# Side-chain swaps in a minibinder against a bacterial thiamine-binding domain protein

The site on this bacterial thiamine-binding protein domain-containing protein posed a mixed chemical problem. A binder had to satisfy the backbone hydrogen-bonding groups of an exposed strand while accommodating the aromatic, aliphatic and charged side chains of that strand and a neighboring helix.

Target sequence: MANIIMALQVIPKVEESRIYEVVDEAIKVIAASGVPYEVGPMETTMEGEPDQLWEIIKEAQEACLRAGASRVMAYIKMDYVPTGSTIHEKIDKYRNKP

Starting 64-residue binder: EIKRITHKEAPEMIMKENLEAAEENGDKVPLYTFAITTDKDDVADDGQPIVDVELLGITKYNNN

The two are predicted to dock like this:
């Protein structure tokens, strides 16, 4: 199974003053997972096998619930970019060409 | 549409459609945007969290 990229934005239902605090708990789950990840201003991007990333998303939402959220929405963008298999044969001959 | 399923079932539904599209289209796989919502204490009989899954949009890469 090829690695994929998922962008995850958790939106916990808590009072507005606590949103950062609760989102931080989800980011801690991603950081502890061991996958390559990048925290952005709006979302965290992860790279890994689909089953692994999905489990991380589940755990991240659960962490928000444990932190006090009554409801957790996860916005997910999924981009299938397997290394050397998706666009390599079609795009590589065009890359860096005017 | 919103589908109410267990968290265990959601990845199979979403990933299967995405992987099939990737195999059929190569480098033009649509970008799926979806929301997965879980409520506190909303669990199935087997203890799996029940989630609402909503497909929010499908974005294709632009050809440049």
């Amino acid at each position: 199974m090829a690695n994929i990229i998922m962008a995850l934005q958790v939106i916990p239902k808590v009072e507005e003053s606590r949103i950062y605090e609760v989102v931080d708990e989800a980011i801690k789950v991603i950081a502890a997972s061991g996958v390559p990840y990048e925290v952005g201003p709006m979302e965290t991007t992860m790279e890994g096998e689909p089953d692994q990333l999905w489990e991380i998303i589940k755990e991240a939402q659960e962490a928000c619930l444990r932190a006090g959220a009554s409801r957790v929405m996860a916005y997910i963008k999924m981009d299938y970019v397997p290394t050397g298999s998706t666009i390599h044969e079609k795009i590589d001959k065009y890359r860096n060409k005017p | 549409e919103i589908k109410r399923i267990t968290h265990k079932e959601a990845p199979e539904m979403i990933m299967k459609e995405n992987l099939e599209a990737a195999e059929e289209n190569g480098d033009k796989v649509p970008l799926y945007t979806f929301a997965i919502t879980t409520d506190k204490d909303d669990v199935a009989d087997d203890g799996q969290p029940i989630v609402d899954v909503e497909l929010l949009g499908i974005t294709k890469y632009n050809n440049n």

All structures were computed, and each effect came from comparing modelled interfaces rather than from measurement. Every mutant was built on and compared with the current lead, initially the starting binder. Residues belong to the binder unless marked as the target's.

(1) N25Q+A35M+T37F changed helix residue N25, which had no steady contact, and strand residues A35 and T37, which rested on target Y75 and R71, respectively. Predicted affinity was essentially unchanged. M35 and F37 kept those partners and both reached target M73, but the added contact brought no evident benefit.

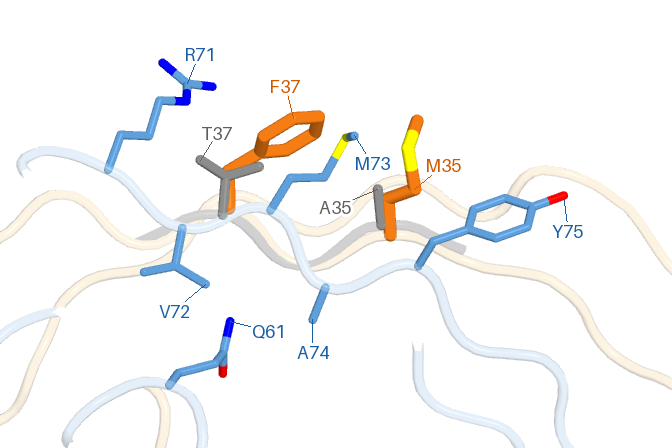
T37F and A35M near target R71, M73 and Y75, with old side chains gray, new ones orange and target residues blue. Throughout, dashed lines are the polar contacts of just the one model drawn; the description keeps to bonds found in a majority of the models.

(2) In H7P+Q48E, helical H7 had lain against target W54 and K58 and hydrogen-bonded to target Q61, while loop residue Q48 had grazed target K58. The pair was predicted to be harmful. P7 retained only target K58, with which E48 formed a salt bridge. Losing the histidine contacts, or straining the helix with proline, probably outweighed that charge pair.

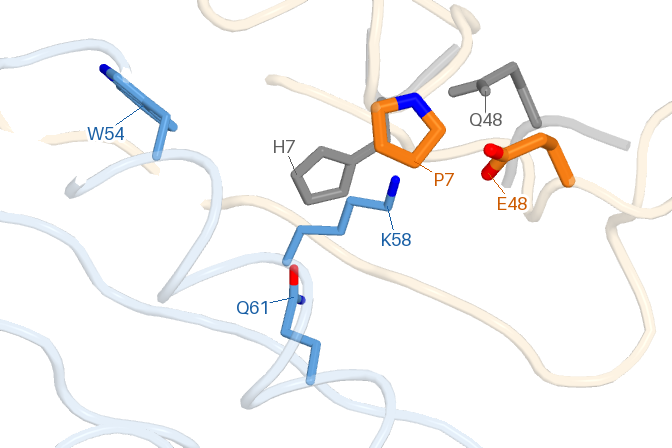
H7P and Q48E with target W54, K58 and Q61.

(3) Y32D replaced a strand residue whose backbone paired with target M78. The swap was predicted to be harmless. D32 kept the pairing, and P30 gained a backbone hydrogen bond to target Y80. The aromatic ring appeared dispensable.

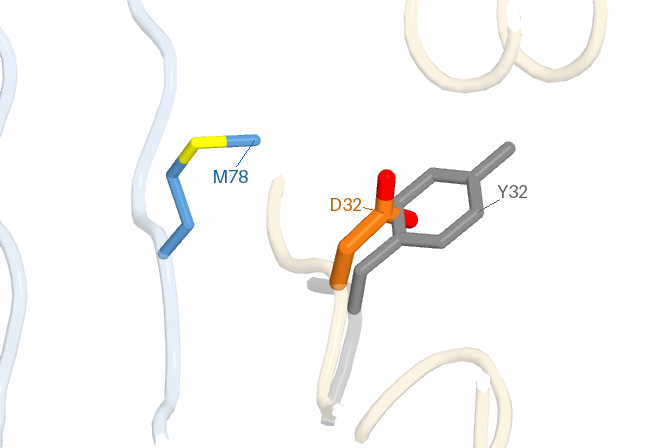
Y32D beside target M78.

(4) I14V shortened a helix residue in marginal contact with target W54 and M78. Predicted affinity held steady. V14 settled against target W54, so the missing methylene apparently mattered little.

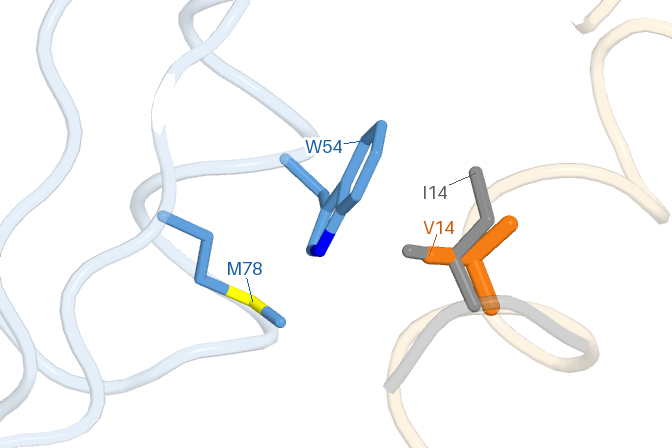
I14V near target W54 and M78.

(5) T37W placed an indole where threonine had met target R71. This made no appreciable difference to predicted affinity. W37 lay on target M73 instead, suggesting, as in mutant 1, that this position had room for a ring but little use for one.

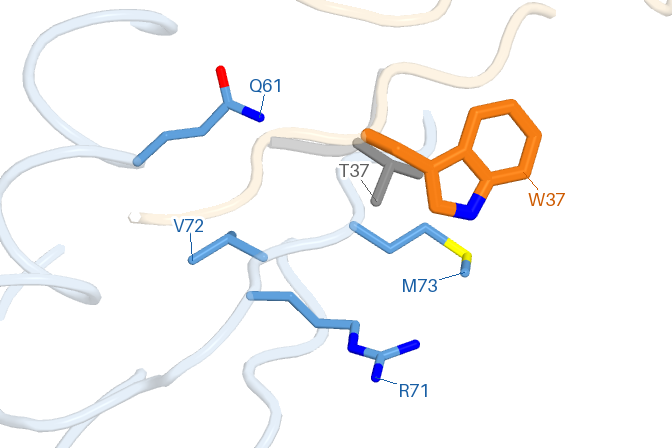
T37W with target Q61, R71, V72 and M73.

(6) F34V+K40M+Y61S altered F34, which contacted target W54 and I76, K40, which touched target S70, and Y61, which hydrogen-bonded to target D79. Together they were predicted to be harmless. Those side-chain contacts faded, but V34 and M40 kept their backbone bonds to target I76 and S70, which may have sufficed.

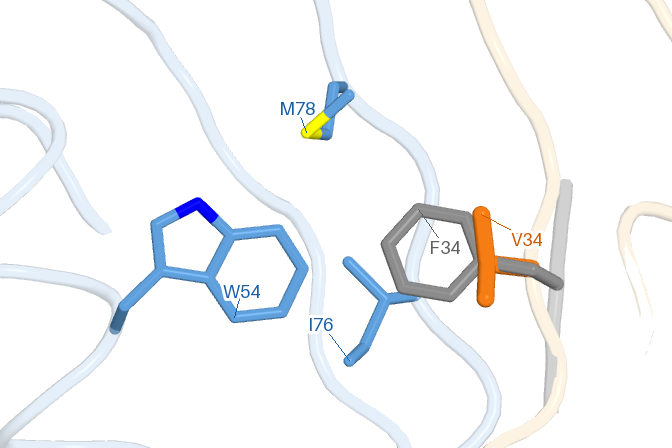
F34V with target W54, I76 and M78.

(7) I14T introduced a hydroxyl where isoleucine had skimmed target W54 and M78. Predicted affinity stayed about level. T14 touched both just as lightly, consistent with a peripheral position tolerant of some polarity.

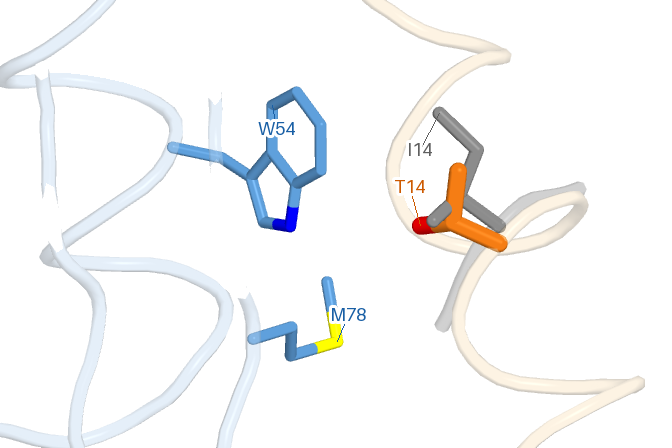
I14T beside target W54 and M78.

(8) L56W enlarged a third-strand residue that leaned on target Y75. The change was predicted to be neutral. W56 met the same tyrosine, and T33 lost contact with target K77. The larger surface seemingly offered no advantage over leucine.

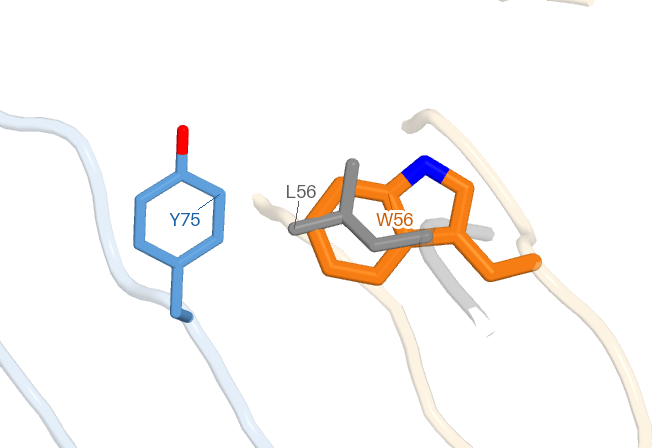
L56W beside target Y75.

(9) A10W+F34Y+Y61H changed helix residue A10, which lacked a steady partner, along with F34, on target W54 and I76, and Y61, bonded to target D79. Predicted affinity scarcely moved. W10 reached target W54, K58 and I76, whereas Y34 kept only its backbone bond and H61 barely reached target D79. Gains and losses may have cancelled.

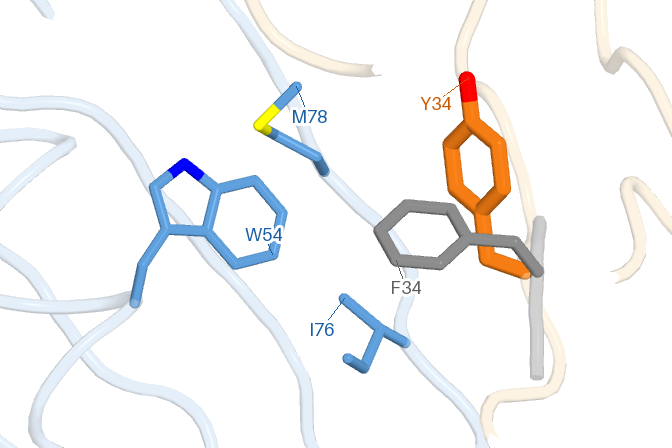
F34Y with target W54, I76 and M78.

(10) I14V+D27E+I36P combined swaps at peripheral I14, noncontacting D27 and strand residue I36. The last had touched target W54 and I76, with backbone hydrogen bonds to target Q61 and A74. Predicted affinity decreased sharply, and the binder could not be placed reliably. Since I14V alone was tolerated and D27E was conservative, the likeliest cause was proline, which lacks the amide hydrogen used in strand pairing.

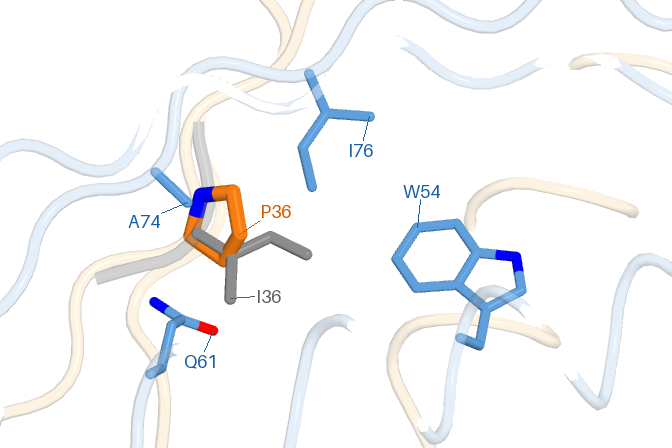
I36P with target W54, Q61, A74 and I76.

(11) In P11F+M15E+Y32V, P11 had rested on target W54, M15 on target I4, P50 and M78, and Y32 had paired with target M78. The combination was predicted to be harmless. F11 spread over target P50, D51 and W54, and V32 kept the pairing. E15 touched target Y80 but sat near the like charge of target D51, a cost that F11 perhaps offset.

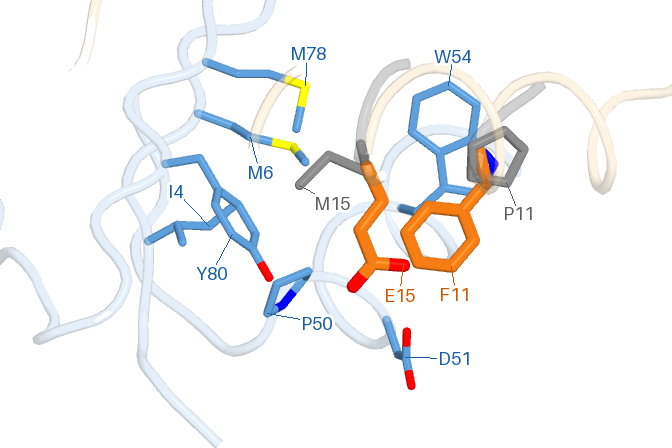
M15E and P11F with target I4, P50, D51, W54, M78 and Y80.

(12) T38Q lengthened a strand residue that touched target Q61 and paired with the backbone of target V72. Predicted affinity increased, and this mutant became the current lead. Q38 preserved the pairing and extended to target L65. Its two methylenes probably supplied a reach along the target helix that threonine lacked.

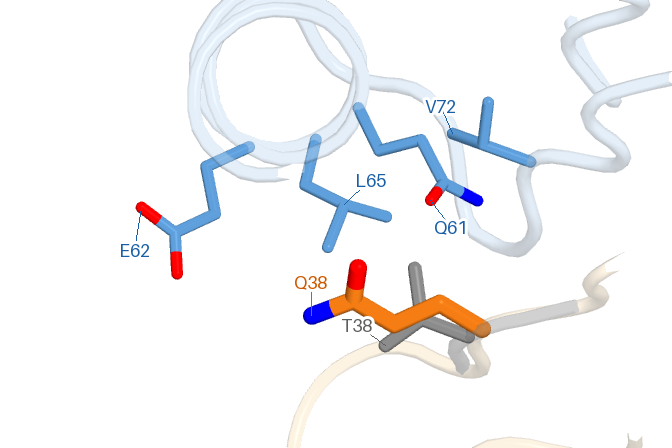
T38Q with target Q61, E62, L65 and V72.

(13) L31Y+F34R+Y61G changed L31 and Y61, both against target D79, with Y61 also hydrogen-bonded to target K90. F34, in this lead, made only its backbone bond to target I76. The set was predicted to be neutral. R34 kept that bond, G61 had no steady contact, and Y31 hydrogen-bonded to target D79 and K90, possibly standing in for the removed tyrosine.

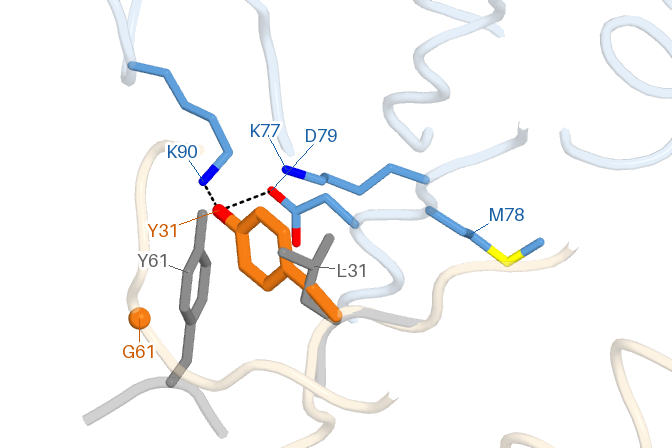
L31Y and Y61G with target K77, M78, D79 and K90.

(14) Q38E put a charge on the side chain touching target L65. Predicted affinity was about the same, so glutamine stayed. E38 retained that contact and the backbone bond despite approaching negatively charged target E62, suggesting that length mattered more than the end group.

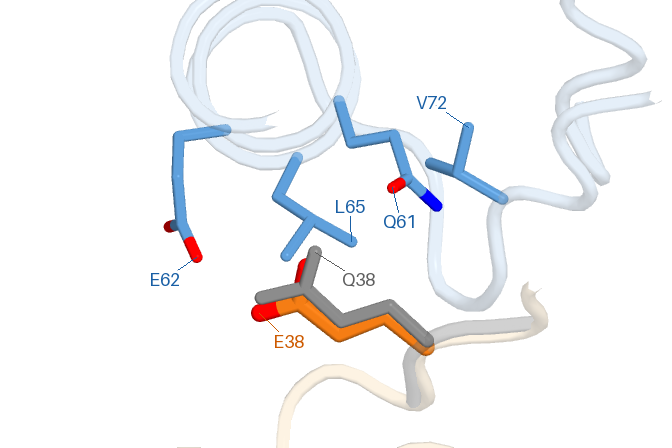
Q38E with target Q61, E62, L65 and V72.

(15) P11K+N18M replaced two helix residues, P11 on target W54 and N18 on target M78 and Y80. The pair was predicted to be very helpful and was carried forward. K11 stayed on target W54 and added a salt bridge to target D51, while M18 offered a nonpolar surface to the asparagine's former partners. Charge pairing, hydrophobic burial and removal of a helical proline could each have contributed, as neither swap was tested alone.

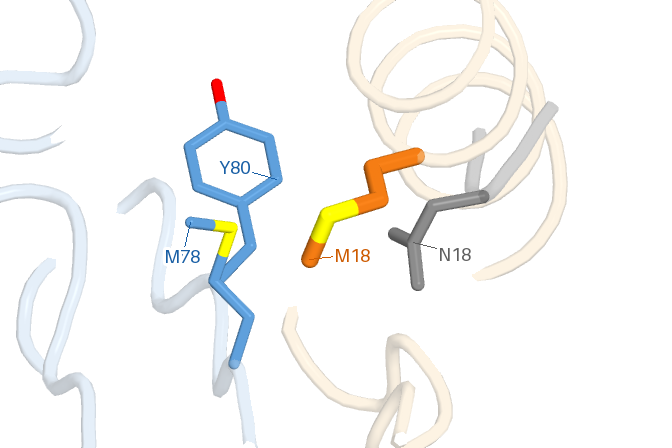
N18M beside target M78 and Y80.

(16) K11G+M15A+L56R altered K11, on target D51 and W54, M15, on target I4, P50 and W54, and L56, on target Y75. A large decrease in predicted affinity followed. G11 lost the salt bridge and A15 had no steady contact, whereas R56 still met target Y75. Trimming both helix side chains probably did the damage, perhaps compounded by glycine's flexibility.

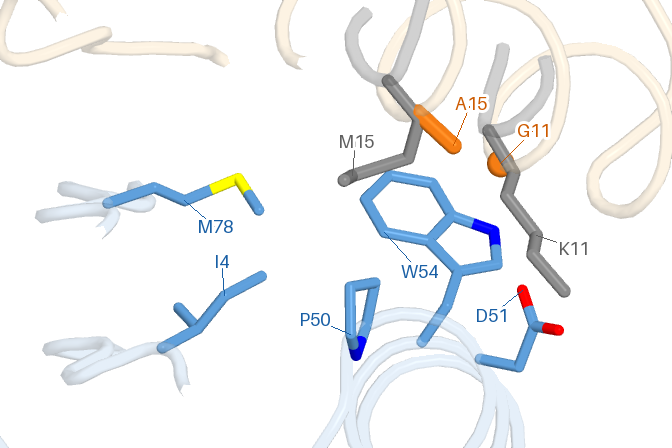
M15A and K11G with target I4, P50, D51, W54 and M78.

(17) V29G+P30V+Y32V changed loop residue V29, against target Y80 and P82, and strand residues P30 and Y32, which respectively grazed and paired with target M78. These swaps were predicted to be helpful and were kept. G29 made only faint contacts, but V30 formed a backbone bond to target Y80 and V32 added side-chain contact with target M78. Two strand-favoring valines may have steadied the pairing. The contacts alone did not settle this, since a similar bond arose in mutant 3 without benefit.

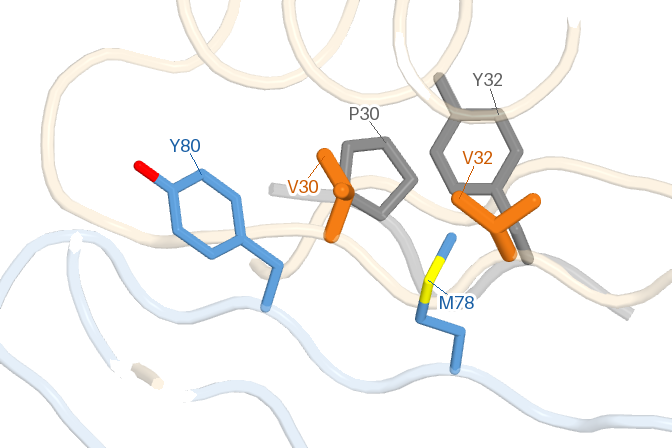
Y32V and P30V with target M78 and Y80.

The best design was mutant 17, which carried P11K+N18M+V29G+P30V+Y32V+T38Q and had a far higher predicted affinity than the start.

Final sequence: EIKRITHKEAKEMIMKEMLEAAEENGDKGVLVTFAITQDKDDVADDGQPIVDVELLGITKYNNN

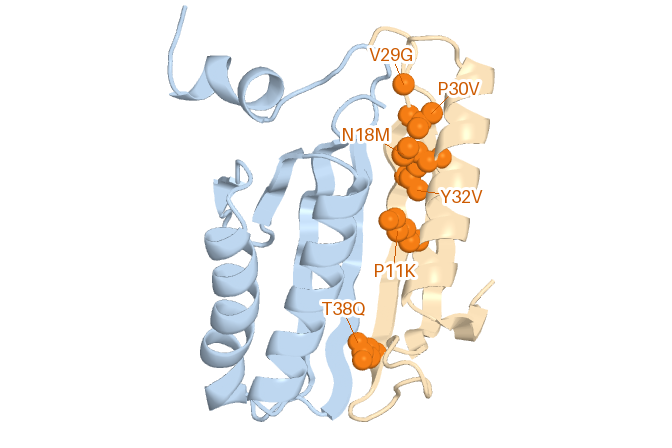
The final complex, with the target pale blue, the binder pale orange and side chains that differ from the start as orange spheres.

The predictions favored a binder whose backbone, at alternate positions from 30 to 40, paired with the target strand from Y80 back to S70. Along this stretch they favored valines at 30 and 32, introduced together with glycine at 29, and a side chain at 38 long enough to reach target L65, either glutamine or glutamate. Positions 14, 34, 37 and 61 tolerated varied chemistry, and extra bulk at 35, 37 or 56 brought no evident gain.

They also favored a helix covering target W54, M78 and Y80, with histidine retained at 7, lysine at 11 opposite target D51, and long nonpolar methionines at 15 and 18. Although the evidence came from combined swaps, the predictions argued against proline at 7, strongly against proline at 36 within the paired strand, and strongly against cutting back the side chains at 11 and 15 together.